# Editing a minibinder against Hcp

The target is the type VI secretion system tube protein Hcp.

Target sequence: MAVPAHLWLYDASGALICGGSEVVGREGSIEVQSFGHGLSVPYDGNTGKLTATRVHNLMNIEKEFDKSSPYLYRAVATSEKLQRAIIRWYRINHAGMEEEFFQMILEDVRITGIHPNMQNFKHPEGLLSTPVESVGLIYNKITWKYLNGNIQYTDAWNSQMYV

Starting binder sequence: YNFYRQLRDFLRFFEYFAEFLDENPEDRKLFEKFLAQLMRQFARSFPGEDGRAAADIFYRFAANDGDLDEFLREFRKFLRSQ

Backbone model:
Amino acid sequence: MAVPAHLWLYDASGALICGGSEVVGREGSIEVQSFGHGLSVPYDGNTGKLTATRVHNLMNIEKEFDKSSPYLYRAVATSEKLQRAIIRWYRINHAGMEEEFFQMILEDVRITGIHPNMQNFKHPEGLLSTPVESVGLIYNKITWKYLNGNIQYTDAWNSQMYV
Amino acid sequence: YNFYRQLRDFLRFFEYFAEFLDENPEDRKLFEKFLAQLMRQFARSFPGEDGRAAADIFYRFAANDGDLDEFLREFRKFLRSQ
């Protein structure tokens, strides 16, 4: 049973940009409908040699339209540097209850784009889904935190990712 | 399920913008042409003859950098007639 991740966004002043989630304990967050992110190290496919240091990829999420939407459009239009974004990940524990197990904490975040998507009505899948908007994020620093055992790692984008 | 439910999601989207601009009136100029562009973007995806009727509402207000309140009144009226 999958439990969606939730995103909390904090504007330049540190105030929460309220999303539309009404899930108890996650009010004011943005429910993450789709997520993509990664780090990669360039390499030569013929030699197996690494050719540069790691590169942070753009983080992409999909979310439904909600009251955060105009604020995100403004963030793109004005090149706002958001103070923080926190993505919390949940799973069903042994007692059958939802529990947070993992966090991604982004600092000095810029929204690189926001793109609404309409599902194709010609296919049954499109008839069952609500519209979403795709949101791209970049950051100066990310912390990954696994809550069981408090294991974490922090990495900076690099000097070229300045927002 | 269907196209009309999706249109209600778009109605809600523009209602979020109306509420935002009521709370942030200094941003109205920033979004004037942007909302027009967004209306055109949504209307391009509307399917069929029902979609054409809805798109005409969007295009009309987009062409005049339309009054968001008037757009919302027309769009609600259209949805009630369906």

None of these binders has been made or tested, and every structure and binding outcome is a computed prediction.

## F13Y and F20L

Judged against the starting design, which is the initial reference, the F13Y/F20L candidate's predicted hold on the target is far looser. In binder helix 1, F13 lies against target F65, S69 and Y73. Tyrosine keeps the F65 and S69 contacts and hydrogen-bonds to target Y73 and E133, while binder L38 loses Y73. L20 still meets target P70, Y71 and R74. Burying a hydroxyl or giving up a flat ring could each be costly, and the pair does not separate them.

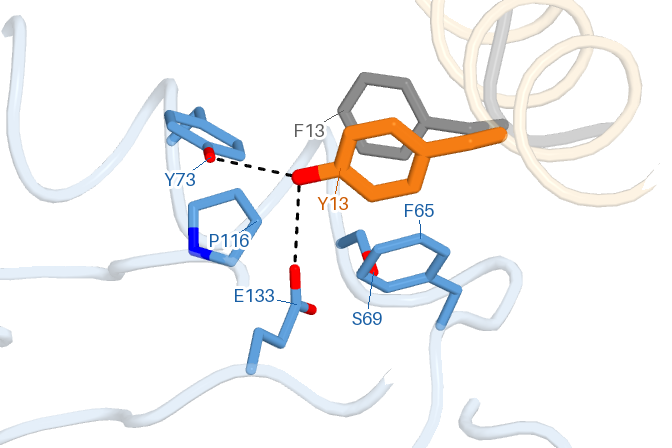
F13Y beside target F65, S69, Y73 and E133, with the old side chain gray, the new one orange and target residues blue. The close-ups each come from a single predicted structure, whose polar contacts are dashed; a bond that most other predictions lack is treated as absent in the text.

## L30W and F42A

Binding is evaluated for L30W with F42A, which together are predicted to hurt it severely. In helix 2 of the reference, L30 touches target A77 and F42 touches target P116. The candidate has no reliable bound structure, so its contacts are unknown. Tryptophan may crowd one site, or alanine may leave a gap at the other.

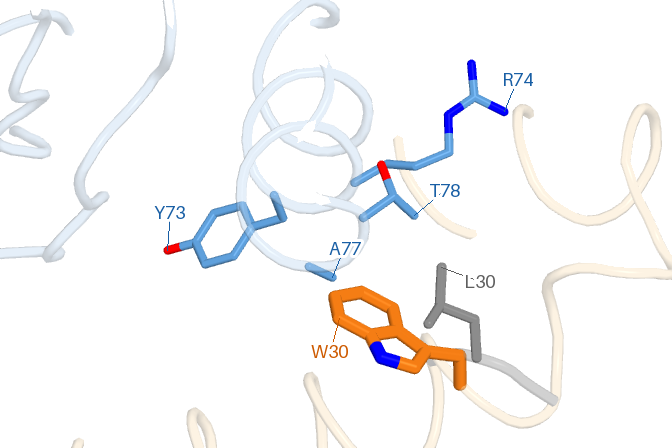
L30W near target Y73, R74, A77 and T78, overlaid on the reference pose.

## F13L and D27S

F13L with D27S renders the binder much less potent at binding the target in the model. The edits remove the ring facing target F65, S69 and Y73 and the helix 2 carboxylate that forms a salt bridge with target R74. Either loss could matter, but the candidate's placement is too uncertain to say which.

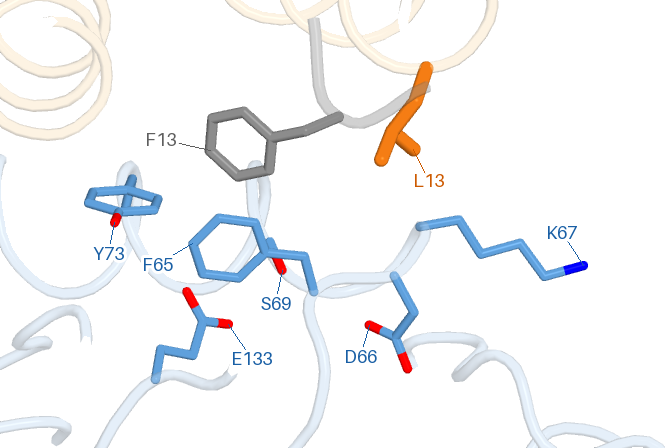
F13L near target F65, S69 and Y73.

## Y16W and F46K

Y16W with F46K yields a binder expected to grip the target far less firmly than the reference. Y16, in helix 1, rests on target D66, K67 and P70, and F46, in the loop after helix 2, covers target M118. No dependable pose emerges. A charged lysine is plausibly a poor partner for methionine, although the larger ring at 16 could also contribute.

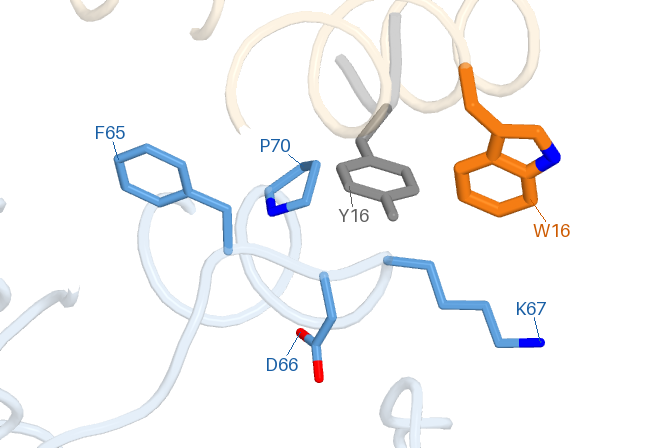
Y16W near target F65, D66, K67 and P70, overlaid on the reference pose.

## Q6Y and N64G

Judged against the reference, the Q6Y/N64G candidate's computed hold is firmer, and it becomes the new reference. Q6, early in helix 1, touches target F121 and P131. Tyrosine retains both, extends to target M118 and Q119, and hydrogen-bonds to the Q119 backbone. A ring with a polar tip seems well matched to these loops. Binder loop position 64 has no consistent target contact before or after, but an indirect effect of glycine remains possible.

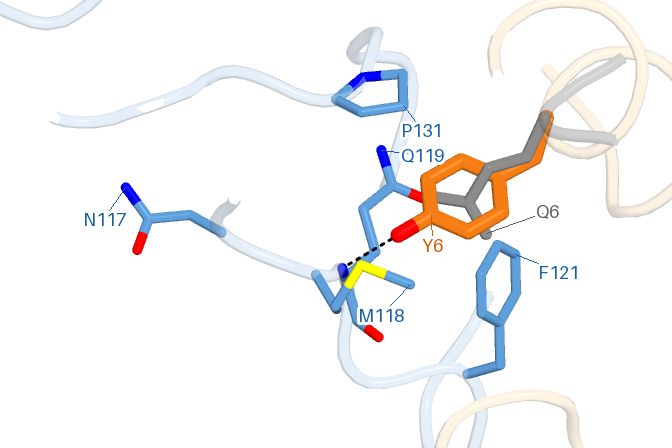
Q6Y among target M118, Q119, F121 and P131.

## D9A and Q41R

Binding is evaluated for D9A with Q41R, a pair predicted to help it, and both edits are carried forward. In helix 1, alanine keeps the contact with target P131 while removing a charge beside that nonpolar ring. In helix 2, Q41 only grazes target P116, whereas the longer arginine hydrogen-bonds to its backbone. Binder F42 also gains target F65. Either edit could account for the gain.

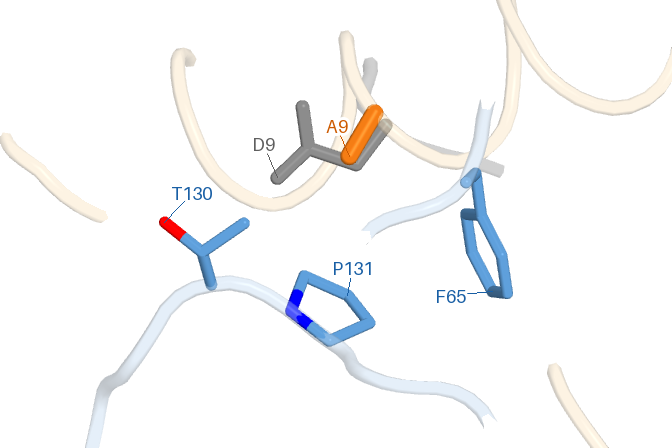
D9A near target F65, T130 and P131.

## F42Y and R80E

F42Y with R80E renders the binder less potent in the prediction, so the reference stands. F42 contacts target F65, P116 and M118, but Y42 here keeps only P116, while binder Y6 picks up target T130. Position 80, in helix 4, has no persistent target contact with either residue. The reduced packing at 42 may explain the decline, or the charge reversal may act indirectly.

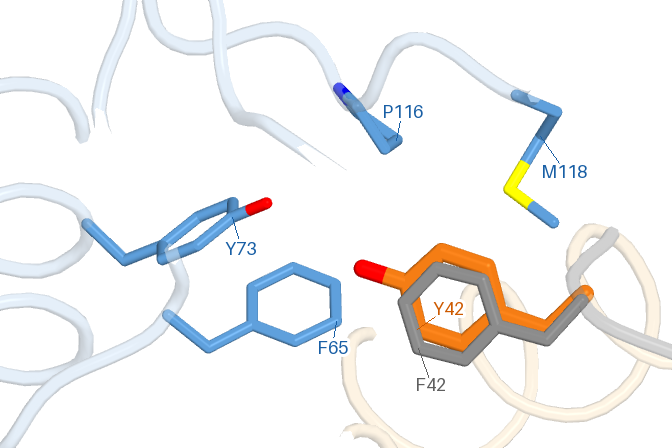
F42Y near target F65, Y73, P116 and M118.

## Y16Q and F34I

Y16Q with F34I yields a binder predicted to grip about as firmly as the reference, and it is not adopted. Glutamine keeps target D66 and K67 but loses P70. I34, in helix 2, preserves the contact with target Y73. Binder F17, F31 and R41 gain packing against target S69, P70 and P116, respectively. Binder F13 loses target Y73, and binder E23 and N24 lose hydrogen bonds to target Y71 and R74. These changes may offset each other.

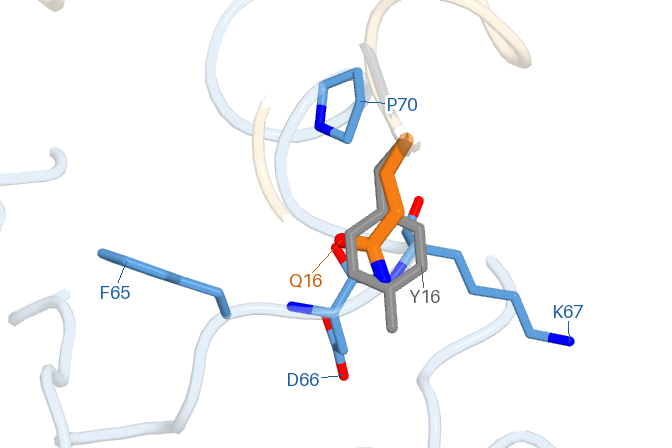
Y16Q near target F65, D66, K67 and P70.

## D27E and L38I

Judged against the reference, the D27E/L38I candidate's modelled hold is far looser. Glutamate retains the salt bridge to target R74 and also lies against that residue. I38, in helix 2, still touches target Y73, and binder Y6 recovers its hydrogen bond to the target Q119 backbone. The contacts do not explain the drop.

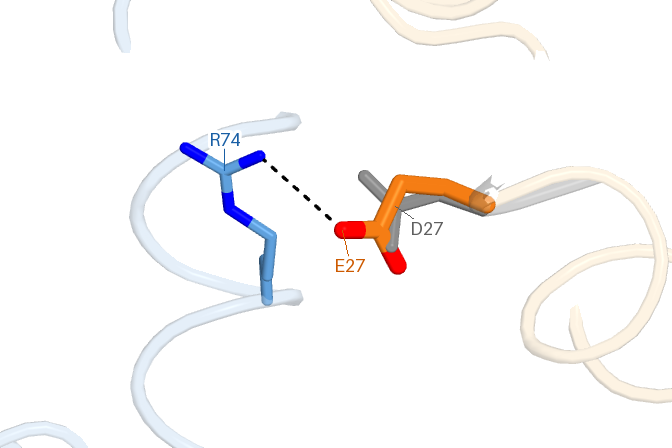
D27E beside target R74.

## F20Q and S45W

Binding is evaluated for F20Q with S45W, which are computed to hurt it greatly. Glutamine replaces the ring lying on target P70, Y71 and R74, and tryptophan replaces a small helix 2 residue beside target M118. The model cannot place this candidate with confidence. Lost nonpolar surface at 20 and crowding at 45 are both plausible causes.

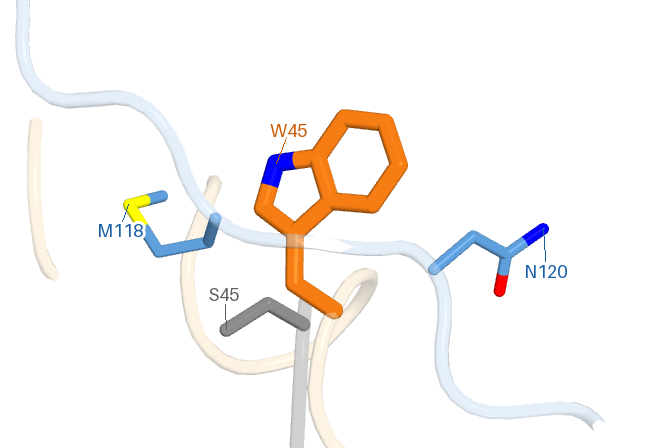
S45W near target M118 and N120, overlaid on the reference pose.

## F34I and F42Y

F34I with F42Y renders the binder more potent by prediction, and this candidate becomes the reference. I34 stays on target Y73, and Y42 now keeps target F65, P116 and M118. As in the earlier F34I candidate, binder F17 gains target S69, binder F31 gains target P70, and binder F13 loses target Y73. The smaller isoleucine may let the nearby rings settle differently. Neither edit gave a predicted gain with its previous partner, so their effects appear to depend on context.

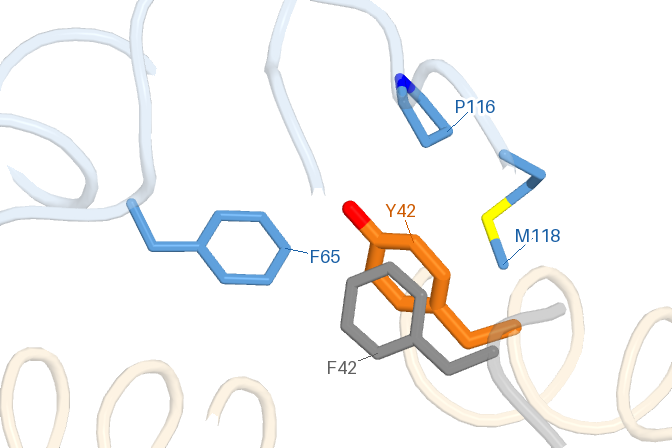
F42Y beside target F65, P116 and M118.

## N24H and F31L

N24H with F31L yields a binder expected to grip less firmly than the reference. N24, in the loop between helices 1 and 2, hydrogen-bonds to target R74, whereas histidine merely brushes target Y71 and R74. F31 spans target P70, Y73 and R74, but leucine reaches only R74. Binder Y42 and S45 also lose target F65 and M118, respectively. These losses apparently outweigh new contacts from binder F13 to target Y73 and binder L38 to target P116.

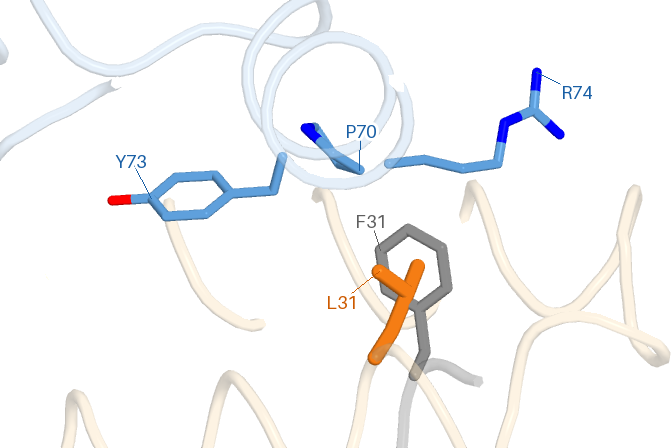
F31L near target P70, Y73 and R74.

## L38I and S45L

Judged against the reference, the L38I/S45L candidate's predicted hold is neither appreciably firmer nor looser, and the reference is retained. Position 38 still meets target Y73, and position 45 still meets target M118. Tolerance of I38 here points to D27E as the likelier cause of the earlier drop, although the background has since changed.

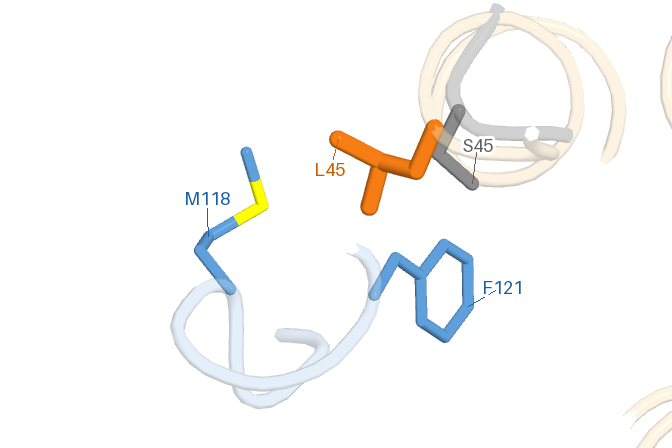
S45L near target M118 and F121.

## Y16W and S45L

Binding is evaluated for Y16W with S45L, which in the model neither help nor hurt it appreciably, so neither is kept. Tryptophan retains target D66 and K67 and trades P70 for F65, while L45 stays on target M118. Since W16 is accommodated here, F46K is the stronger suspect in the earlier Y16W candidate, though that one had a different background.

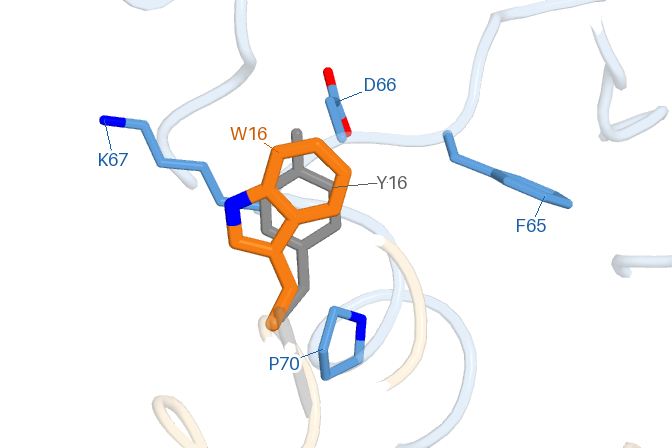
Y16W beside target F65, D66, K67 and P70.

## A9R and F20L

A9R with F20L renders the binder far less potent in the prediction, with no trustworthy pose. Arginine puts a long, charged side chain where alanine meets target P131, and leucine removes the ring against target P70, Y71 and R74. Both F20L candidates fare poorly, which suggests that hydrophobicity alone is insufficient at 20, although each carries another edit.

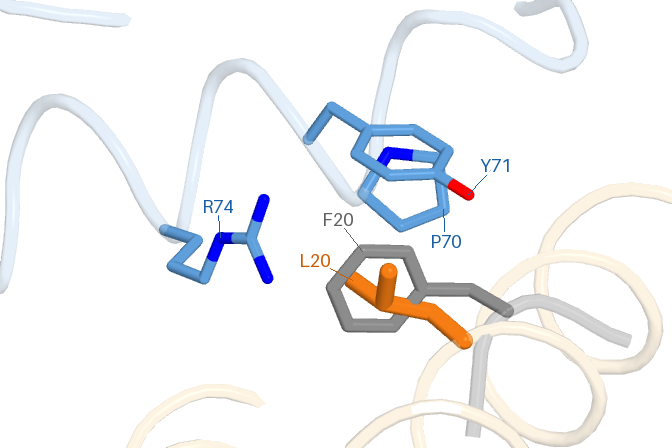
F20L near target P70, Y71 and R74.

## F20N and S45G

F20N with S45G yields a binder computed to grip much less firmly than the reference. Asparagine keeps target P70 but loses Y71 and R74. Glycine, which also tends to destabilize helices, leaves target M118 and only skims target F121. Binder F13 regains target Y73, but binder F17, N24 and Y42 lose target S69, R74 and F65, respectively. Shrinking both side chains appears to loosen the interface broadly.

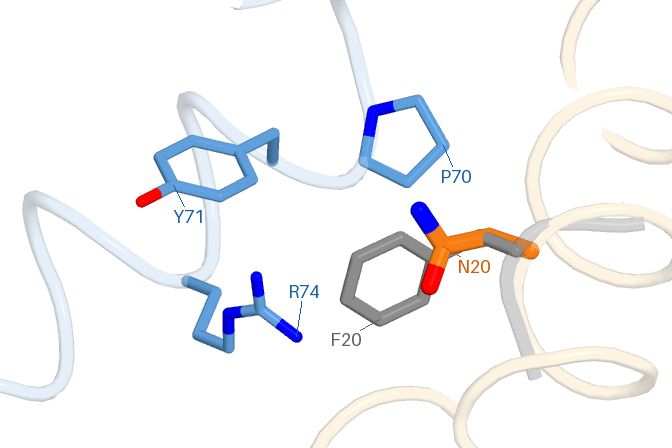
F20N near target P70, Y71 and R74.

## Y16N and F20D

Judged against the reference, the Y16N/F20D candidate's expected hold is far looser, and its bound position is unresolved. Both rings that flank target P70 give way to short polar residues. Glutamine was tolerated at 16, so F20D is the likelier cause. Any attraction between aspartate and target R74 seems insufficient to compensate.

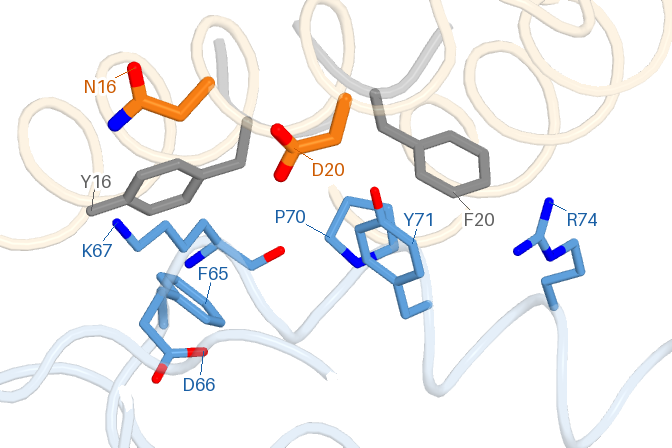
Y16N and F20D near target F65, D66, K67, P70, Y71 and R74, overlaid on the reference pose.

## F3V and Y16F

Binding is evaluated for F3V with Y16F, which leave it about unchanged in the prediction, and the reference stays. Valine gives up the contact that F3, near the start of helix 1, makes with target F121. F16 keeps target D66, K67 and P70 and adds F65. Either both changes matter little or they cancel.

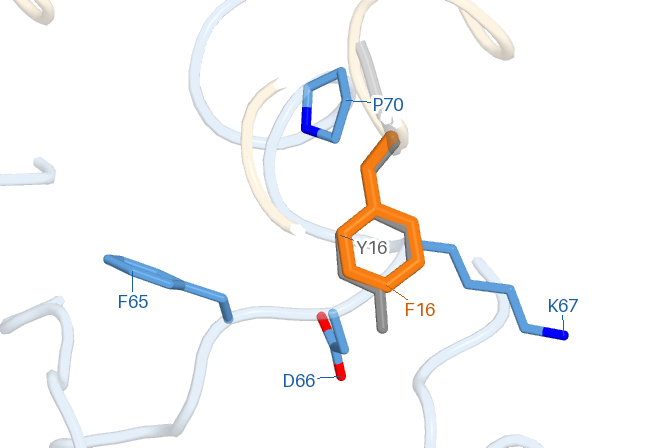
Y16F beside target F65, D66, K67 and P70.

## Overall best design

The best design is the F34I/F42Y candidate, which also carries Q6Y, D9A, Q41R and N64G. It is predicted to bind far better than the starting design, and its interface is modelled with confidence.

Final binder sequence: YNFYRYLRAFLRFFEYFAEFLDENPEDRKLFEKILAQLMRRYARSFPGEDGRAAADIFYRFAAGDGDLDEFLREFRKFLRSQ

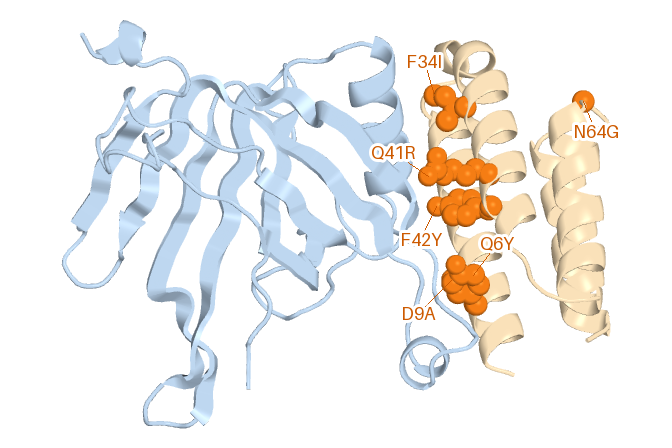
The final complex, with the target pale blue, the binder pale orange and side chains that differ from the start as orange spheres.

## What Hcp wants from a binder

The predictions favor a largely aromatic binder face, though paired edits make each positional preference an inference. Along the target helix from S69 to A77, they favor phenylalanine at binder 13, 20 and 31, alongside the unedited F17, with aliphatic residues at 30, 34 and 38. F20 has the most consistent support, since every candidate replacing it is predicted to bind far worse. Target R74 is best served by binder D27 and N24, and even glutamate at 27 is suspect.

Around target F65, P116, M118, F121 and P131, the predictions favor tyrosine at binder 6, alanine at 9, arginine at 41 and a ring at 42, with tyrosine there in combination with I34. Binder F10, never edited, also packs into this patch. Position 16 tolerates glutamine, phenylalanine or tryptophan, and 45 accepts serine or leucine.

The predictions argue against small or polar residues at 20 and against leucine there. With less certainty, they also disfavor tryptophan at 30, alanine at 42, tryptophan or glycine at 45, and charged residues at 9 or 46.